Interviewer: The target is a DUF6378 domain-containing protein from unclassified Caudoviricetes, or possibly one domain of it: MKLIDLLVQELPKRGGWPENTGYCYRQQDGVTLFHFGSAPMAISGNEEIVFRGQYEAAIKAERSEKPVTQHPAHSFLEKGVQHMKDRAAQRDSEDGERSMKACVDAFNAMFGHKLTETQGWQFMVLLKMARSRNKFNPDDYEDGAAYTGLAGEAHSNEQN

The starting minibinder is: RRRRTFVSFDELLDFLQRADDALESADSDEERRRAARAERASPSPSLDREFAEAAIQLLIFIYYFLR

Predicted complex (target, then binder):
């Protein structure tokens, strides 16, 4: 991922661009550093560099391209269904090693709990509810709807 | 006699949001485990301590199994 894309994605979560810094670069060892002052002229060609002005322009452009749009209630359910269909299409390539069932079984064995797969999916719903409080992201609600359906499926199988 | 722990829905969601943000911000599995330990050690006067600990441990497993 390019440094500018990483900063646009992550800095808003961390209070924005740090005060009194003019640029950010990533060293060859992957360490990301913020510096105050003007742009350096002698940084080696090995570093990826982003200036504060580049970041601020990219953030402004992104916000200008994403005005609040109307999201009818059924759209979250419809997209949740699509997410479930996409997972079903992936099922042929999965071996169950990265499944909620495997997750809760390992968790129970390690910590002595009796969580069911149903409860694992319900926990994911709660997590999406908690995340959605930060800022609006339609994926949080689409995923929550999908996880609710997965919880219902798991519960119906557990009743038998 | 022990006082019962009381949790509001807002306090539960605040806890989960902060824990998720802390774990998502970690750059390695070691940093993620360290963040999880810090979140478990945080004051949580409204949450049952065993519940809060289990929730953090489950978040770690979710990040491992479902990423």

Designer: Every structure and binding outcome here is a computed prediction, not a measurement.

Interviewer: The first trial is Leu58→Val + Phe65→Leu + Leu66→Met + Arg67→Glu. What do those binder residues touch?

Designer: Leu58 meets the target's Phe107, Leu115 and Phe123, Phe65 its Ala102, Cys103 and Ala106, and Leu66 its Ser99 and Met100. Arg67 has no regular partner. Predicted affinity is much lower, and no reliable pose emerges. Shrinking two hydrophobic side chains may loosen the fit.

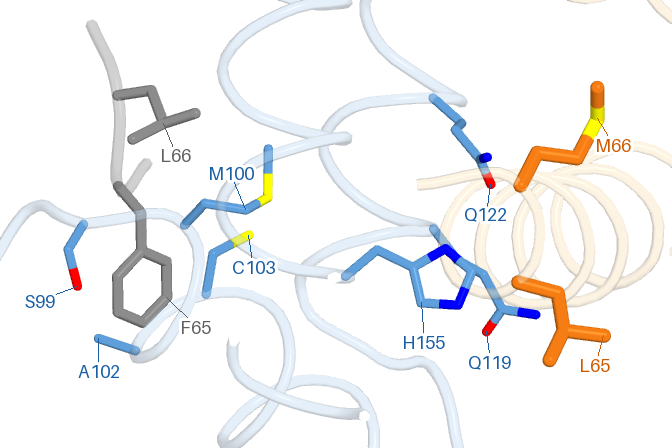
Phe65→Leu + Leu66→Met overlaid on the earlier pose near the target's Met100 and Cys103, with old side chains gray, new ones orange and target residues blue. These views use one predicted model apiece and draw its polar contacts as dashes; the discussion ignores those that don't recur across predictions.

Interviewer: What about Asp10→Ser + Leu16→Arg + Asp20→Ala + Leu58→Val?

Designer: Asp10 makes a backbone hydrogen bond with the target's Arg133, Asp20 forms a salt bridge with its Arg131, and both leucines touch its Phe123. Computed binding goes down sharply, leaving the placement uncertain. Removing acids near arginines and putting charge on a nonpolar patch could both contribute.

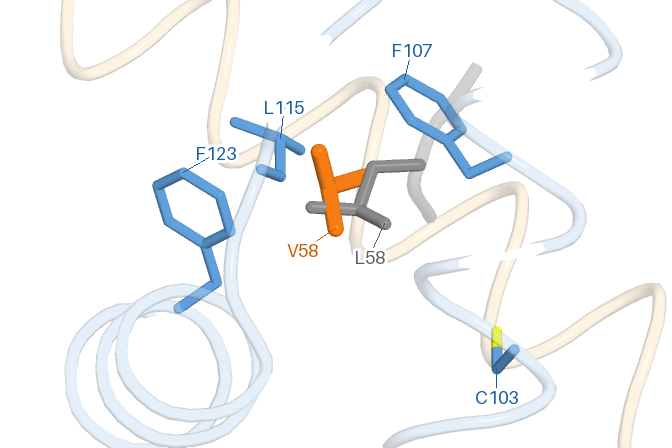
Leu58→Val beside the target's Phe107, Leu115 and Phe123.

Interviewer: And Glu24→Arg + Leu59→Val + Phe61→Tyr?

Designer: Glu24 pairs with the target's Arg131, Leu59 rests on its Phe123 and Leu127, and Phe61 covers its Ala106, Phe107, Met110 and Phe111. The variant is predicted to bind far worse. There is no dependable pose, but repulsion between arginines is one plausible cause.

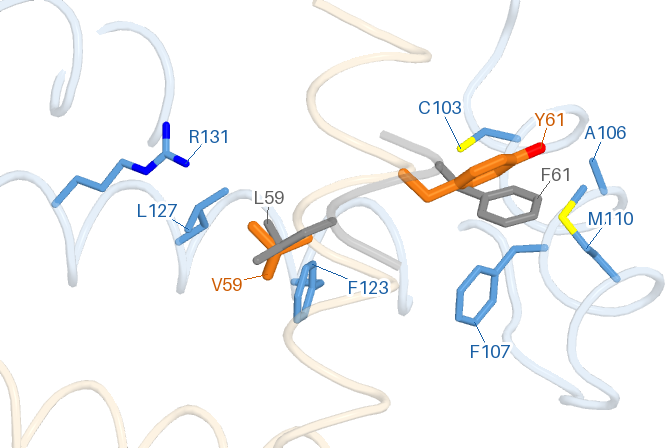
Phe61→Tyr + Leu59→Val near the target's Phe107, Met110, Phe123 and Leu127.

Interviewer: How does Leu13→Phe + Asp14→Glu + Leu58→Met + Phe65→Tyr fare?

Designer: Leu13 lies against the target's Met129, Ala130 and Arg133, and Asp14 pairs with that arginine. Leu58 and Phe65 contact the target's Phe107 and Cys103, respectively. The predicted effect is strongly negative, with no settled pose. Extra bulk at 13 or a hydroxyl at 65 may fit poorly.

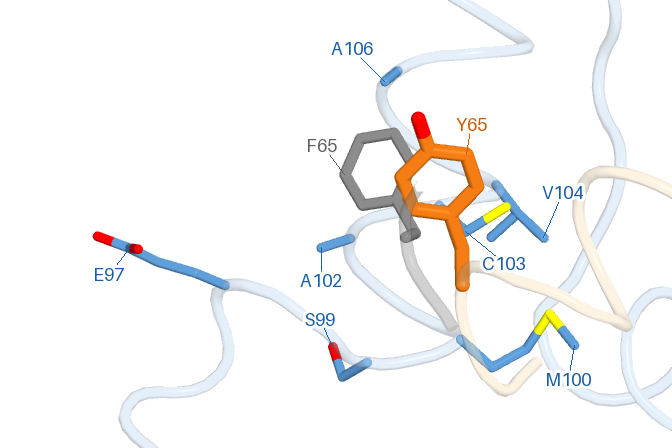
Phe65→Tyr overlaid on the earlier pose near the target's Ala102, Cys103 and Ala106.

Interviewer: Next comes Thr5→Ser + Leu16→Ile + Ala54→Met + Phe61→Glu.

Designer: Thr5 has no lasting contact. Leu16 touches the target's Phe123, Ala54 grazes its Phe107 and His113, and Phe61 covers the patch around its Met110. This is expected to hurt, and the pose is unresolved. I suspect Glu61, since burying a charge against nonpolar residues is costly.

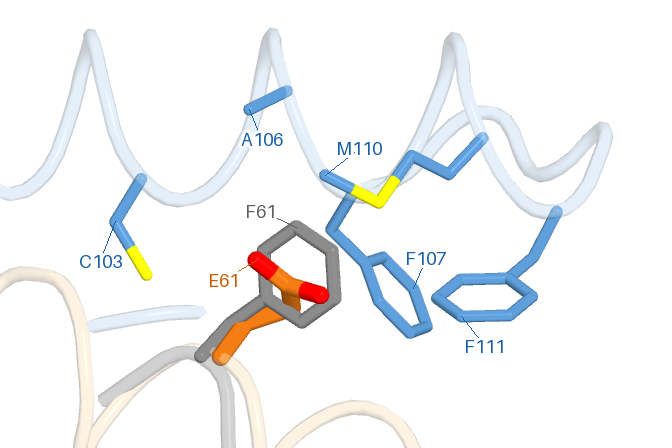
Phe61→Glu facing the target's Ala106, Phe107, Met110 and Phe111.

Interviewer: What happens with Ala55→Ile + Leu58→Phe + Phe61→Met + Tyr64→Arg?

Designer: Ala55 and Leu58 share the target's Phe123, Phe61 lies on its Met110 patch, and Tyr64 has no steady partner. Predicted affinity is higher, making this the running best. Phe58 keeps leucine's contacts and adds the target's Cys103, Val104 and Gly120. Ile55 and Met61 keep their predecessors' partners, while Arg64 makes a backbone hydrogen bond with the target's Arg98. Fuller filling of the pocket at 58 is a likely contributor, though not isolated.

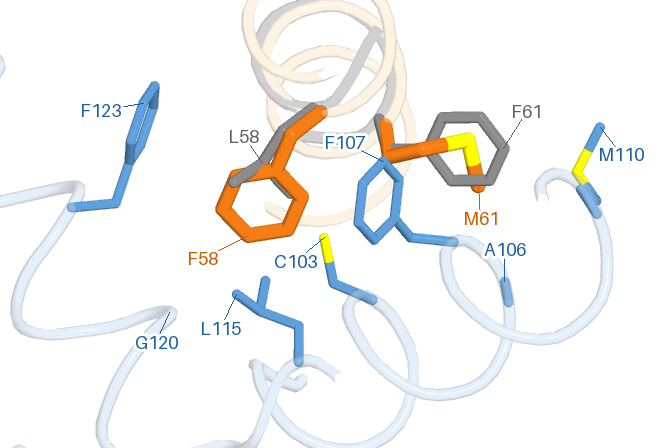
Leu58→Phe + Phe61→Met against the target's Cys103, Phe107, Met110 and Phe123.

Interviewer: From that design, what does Gln57→Arg + Phe58→Tyr + Met61→Glu do?

Designer: Gln57 leans on the target's Phe107 and Phe111, Phe58 fills the pocket, and Met61 covers the Met110 patch. Computed binding goes down steeply, without a credible pose. All three replacements bring charge or polarity to a hydrophobic surface, which may explain it.

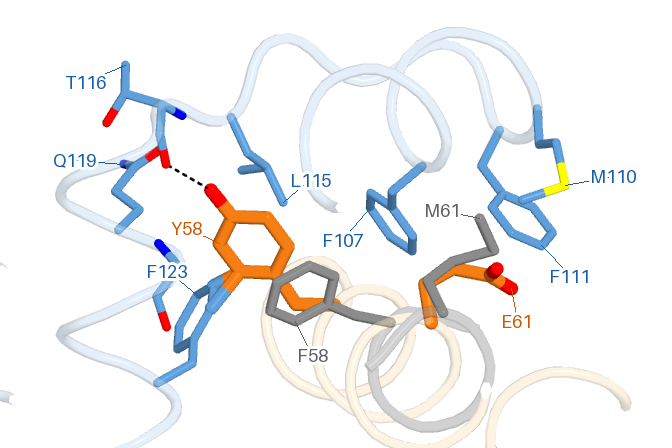
Phe58→Tyr + Met61→Glu near the target's Phe107, Met110 and Gly120.

Interviewer: And Phe58→Tyr + Ile62→Leu?

Designer: Phe58 reaches the target's Gly120, and Ile62 sits on its Phe123 and Met124. The pair is predicted to bind much worse, again with an uncertain placement. The pocket may not accommodate a hydroxyl, although leucine's different branching could also matter.

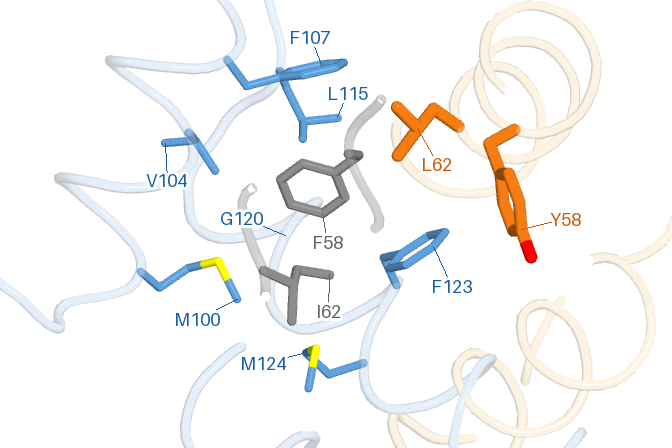
Phe58→Tyr + Ile62→Leu overlaid on the earlier pose near the target's Gly120, Phe123 and Met124.

Interviewer: What of Leu13→Phe + Asp14→Leu + Glu24→Val + Leu59→Tyr?

Designer: Leu13 contacts the target's Ala130 and Arg133, and Asp14 brushes that arginine. Glu24 pairs with the target's Arg131, while Leu59 meets its Phe123 and Leu127. Predicted affinity is far lower, and no clear pose forms. The new rings may crowd the interface just as helpful acids disappear.

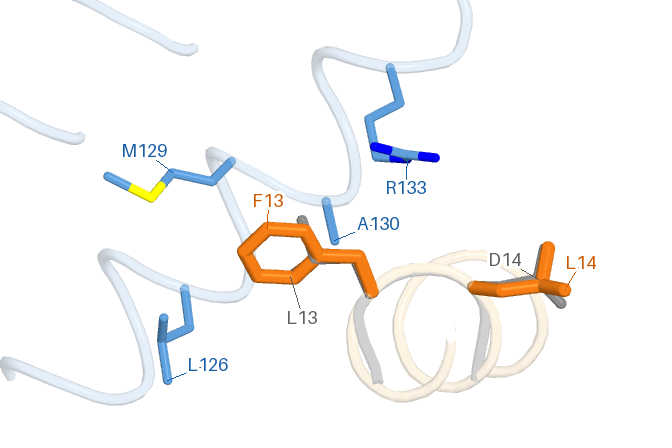
Leu13→Phe + Asp14→Leu beside the target's Met129, Ala130 and Arg133.

Interviewer: Then there is Gln17→Gly + Ser44→Pro + Ile62→Val.

Designer: Gln17 rests on the target's Ala130, Ile62 on its Phe123 and Met124, and Ser44 is in a loop with no steady contact. The predicted effect is positive, so this becomes the running best. Val62 keeps both partners, Gly17 only skims Ala130, and Pro44 stays free. The binder's Asp10 gains a salt bridge to Arg133 and its Leu16 reaches Leu127 and Ala130, while Ile55 and Arg64 lose their contacts. Smaller side chains may let the helices settle differently.

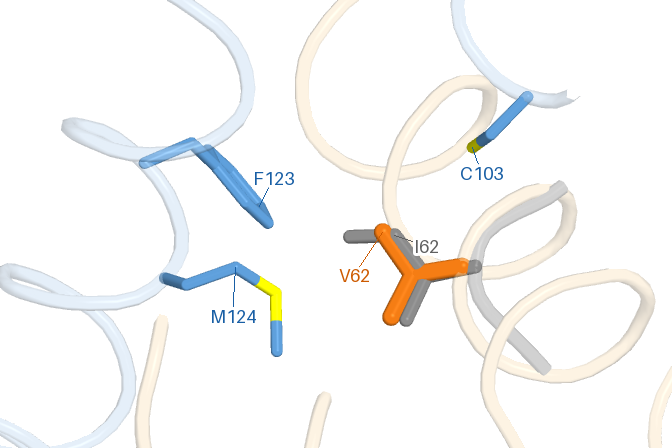
Ile62→Val beside the target's Cys103, Phe123 and Met124.

Interviewer: How about Asp14→Ser + Gly17→Tyr + Ala54→Val + Phe58→Leu?

Designer: Asp14 now pairs with the target's Arg133, Gly17 and Ala54 make only glancing contacts, and Phe58 fills the pocket. Computed binding goes down. Tyr17 gains contacts, including a hydrogen bond to the target's Asn134, and Val54 remains peripheral. Ser14 trades the salt bridge for a hydrogen bond, and Leu58 misses the target's Cys103, Val104 and Gly120. Those losses probably outweigh the gains.

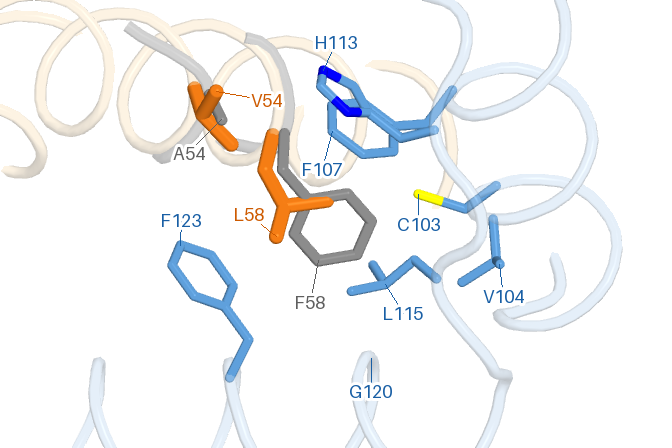
Phe58→Leu + Ala54→Val near the target's Val104, Phe107, His113 and Gly120.

Interviewer: And Ala54→Lys + Phe58→Met?

Designer: Ala54 grazes the target's Phe107 and His113, beside Phe58's pocket. Predicted affinity is essentially unchanged, so the running best stays. Lys54 settles against His113, Met58 makes only the contacts leucine did, and the binder's Asp10 loses its salt bridge. Lysine may compensate, or flexible methionine may fit adequately; the contacts don't say which.

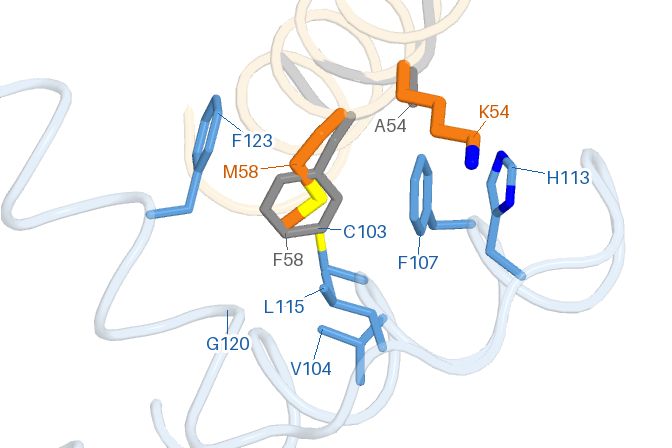
Phe58→Met + Ala54→Lys near the target's Phe107, His113 and Phe123.

Interviewer: What does Asp20→Glu + Gln57→Tyr + Met61→Val + Leu66→Ser bring?

Designer: Asp20 touches the target's Leu127 and pairs with its Arg131. Gln57 and Met61 share its Phe107, and Leu66 covers its Ser99 and Met100. The set is expected to hurt badly. Glu20 keeps only the salt bridge, Tyr57 only the target's Phe111, Val61 trades its Ala106 and Met110 for Cys103, and Ser66 loses contact. Reduced hydrophobic coverage is the likely cause.

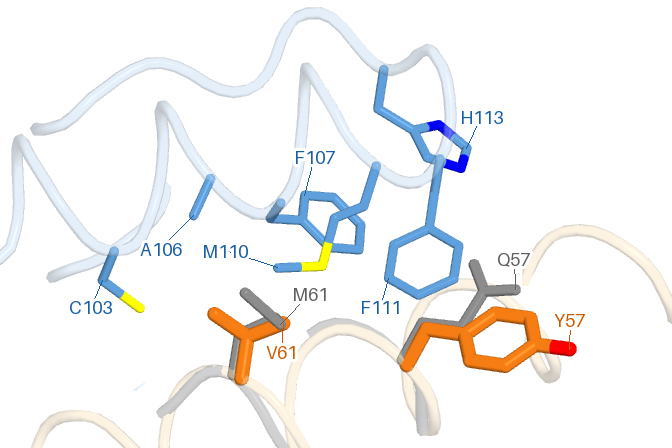
Met61→Val + Gln57→Tyr near the target's Cys103, Phe107, Met110 and Phe111.

Interviewer: Consider Leu13→Val + Asp21→Arg + Phe58→Trp.

Designer: Leu13 meets the target's Ala130 and Arg133, Asp21 brushes its Asn134, and Phe58 occupies the pocket. The variant is predicted to bind far worse. Val13 and Arg21 keep those partners, and Trp58 even adds the target's Met100. But the binder's Leu59 and Val62 lose the target's Phe123, suggesting that the larger ring pushes its neighbors away.

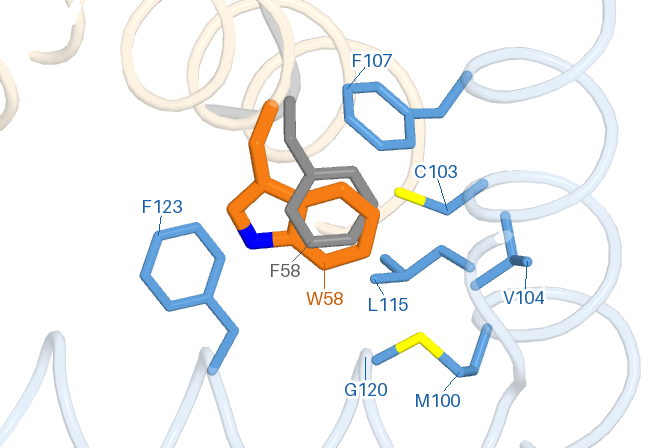
Phe58→Trp among the target's Met100, Phe107, Gly120 and Phe123.

Interviewer: What about Phe9→Met + Asp20→Glu + Glu24→Lys?

Designer: Phe9 touches the target's Leu126, and both acids pair with its Arg131. Predicted affinity is lower. Met9 loses contact, Glu20 keeps the bridge but leaves the target's Leu127, and Lys24 puts positive charge beside Arg131. That repulsion plausibly contributes.

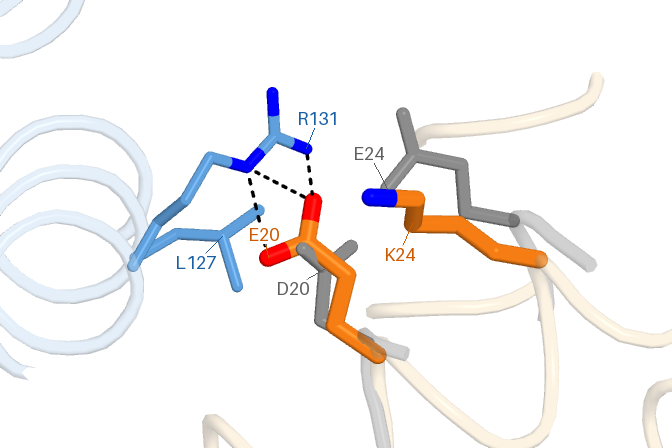
Asp20→Glu + Glu24→Lys beside the target's Leu127 and Arg131.

Interviewer: And Leu16→Tyr + Gln57→Met + Met61→Phe + Phe65→Gln?

Designer: Leu16 spans the target's Phe123, Leu126, Leu127 and Ala130. Gln57 and Met61 share its Phe107, and Phe65 covers its Ala102, Cys103 and Ala106. The predicted effect is severely negative, with no trustworthy pose. Crowding at 16 and lost nonpolar surface at 65 are possible reasons.

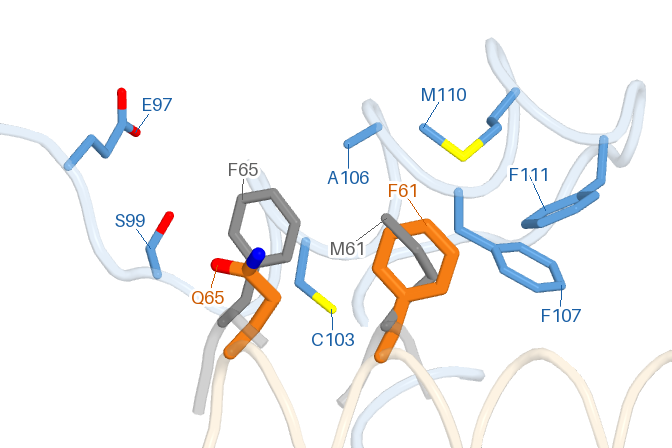
Met61→Phe + Phe65→Gln near the target's Cys103, Ala106, Phe107 and Met110.

Interviewer: How does Leu16→Ile + Arg34→Ala + Leu66→Ile + Arg67→Leu do?

Designer: Leu16 has those same contacts, Leu66 touches the target's Ser99 and Met100, and neither arginine has a steady partner. Computed binding goes up, giving a new running best. Ile66 and Leu67 both reach the target's Met124, Ile16 keeps only its Leu127 and Ala130, and Ala34 stays free. The binder's Ile55 regains Phe123, while its Glu24 loses the salt bridge. Better hydrophobic cover at the binder's end may be responsible. Ile16 also appeared in an earlier setback, so its own effect is unclear.

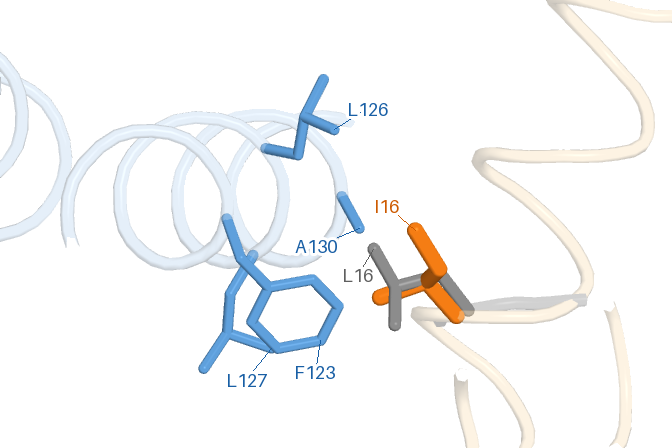
Leu16→Ile, with the old binder overlaid on the new pose, near the target's Phe123, Leu127 and Ala130.

Interviewer: What happens with Phe9→Leu + Ile60→Leu?

Designer: Neither residue steadily touches the target in this design. The pair is expected to help and joins the running best. Neither leucine makes a lasting contact, so the interface offers no explanation. Leucine's preference for helices might stabilize the binder itself.

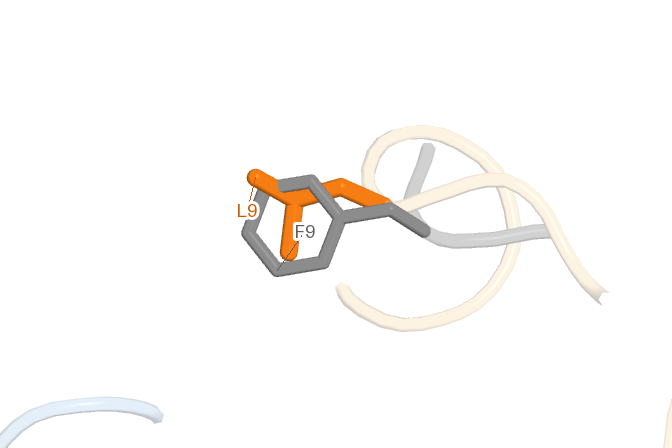
Phe9→Leu, with no target residue close enough to be drawn.

Interviewer: And Phe58→Leu + Met61→Phe + Ile66→Leu + Leu67→Arg?

Designer: Phe58 fills the pocket, Met61 touches the target's Phe107 and Met110, Ile66 its Ser99, Met100, Cys103 and Met124, and Leu67 skims its Met124, Leu127 and Arg131. Restoring the starting residues makes predicted affinity much lower. Phe61 broadens its contacts and Glu24 regains its bridge, but Leu58 and Leu66 cover less, and Arg67 sits near the target's like-charged Arg131. Looser packing and repulsion probably combine.

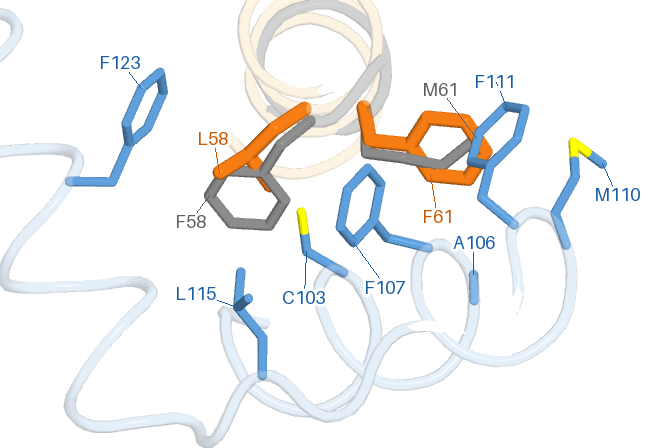
Phe58→Leu + Met61→Phe near the target's Cys103, Phe107, Met110 and Phe123.

Interviewer: Which design is best overall?

Designer: The one completed by Phe9→Leu + Ile60→Leu, which is predicted to bind far better than the start, with a confidently modelled interface: RRRRTFVSLDELLDFIGRADDALESADSDEERRAAARAERASPPPSLDREFAEAIIQFLLMVYRFIL

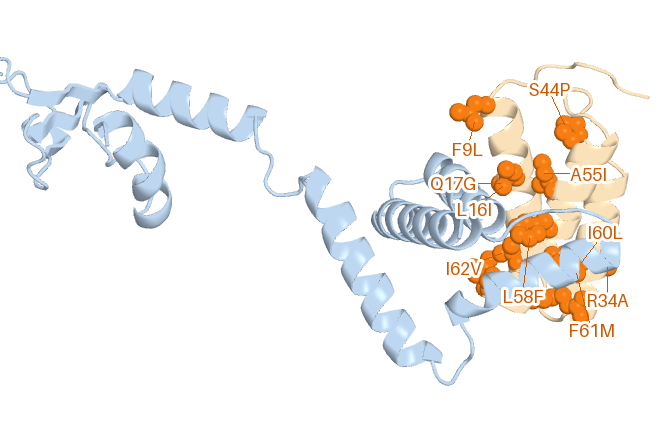
The final complex, with the target pale blue, the binder pale orange and side chains that differ from the start as orange spheres.

Interviewer: What does this target want from a binder?

Designer: The predictions favor a closely fitted hydrophobic face on the binder's third helix. Phe58 fills the pocket between the target's Phe107 and Phe123, though methionine is tolerated alongside Lys54. Ile55, Leu59 and Val62 surround the target's Phe123, Gln57 and Met61 cover its Phe107, and Phe65 and Ile66 extend the face across its Cys103 and Met100.

On the binder's first helix, they favor medium aliphatic residues at 13 and 16 against the target's Ala130, with aspartates at 10 and 20 for its Arg133 and Arg131. The binder's Tyr63 also hydrogen-bonds to Arg131.

They disfavor tyrosine, tryptophan or valine at 58, charge at 61, polar residues at 65 and 66, and positive charge near the target's Arg131. Since the replacements always come in groups, each individual preference remains an inference.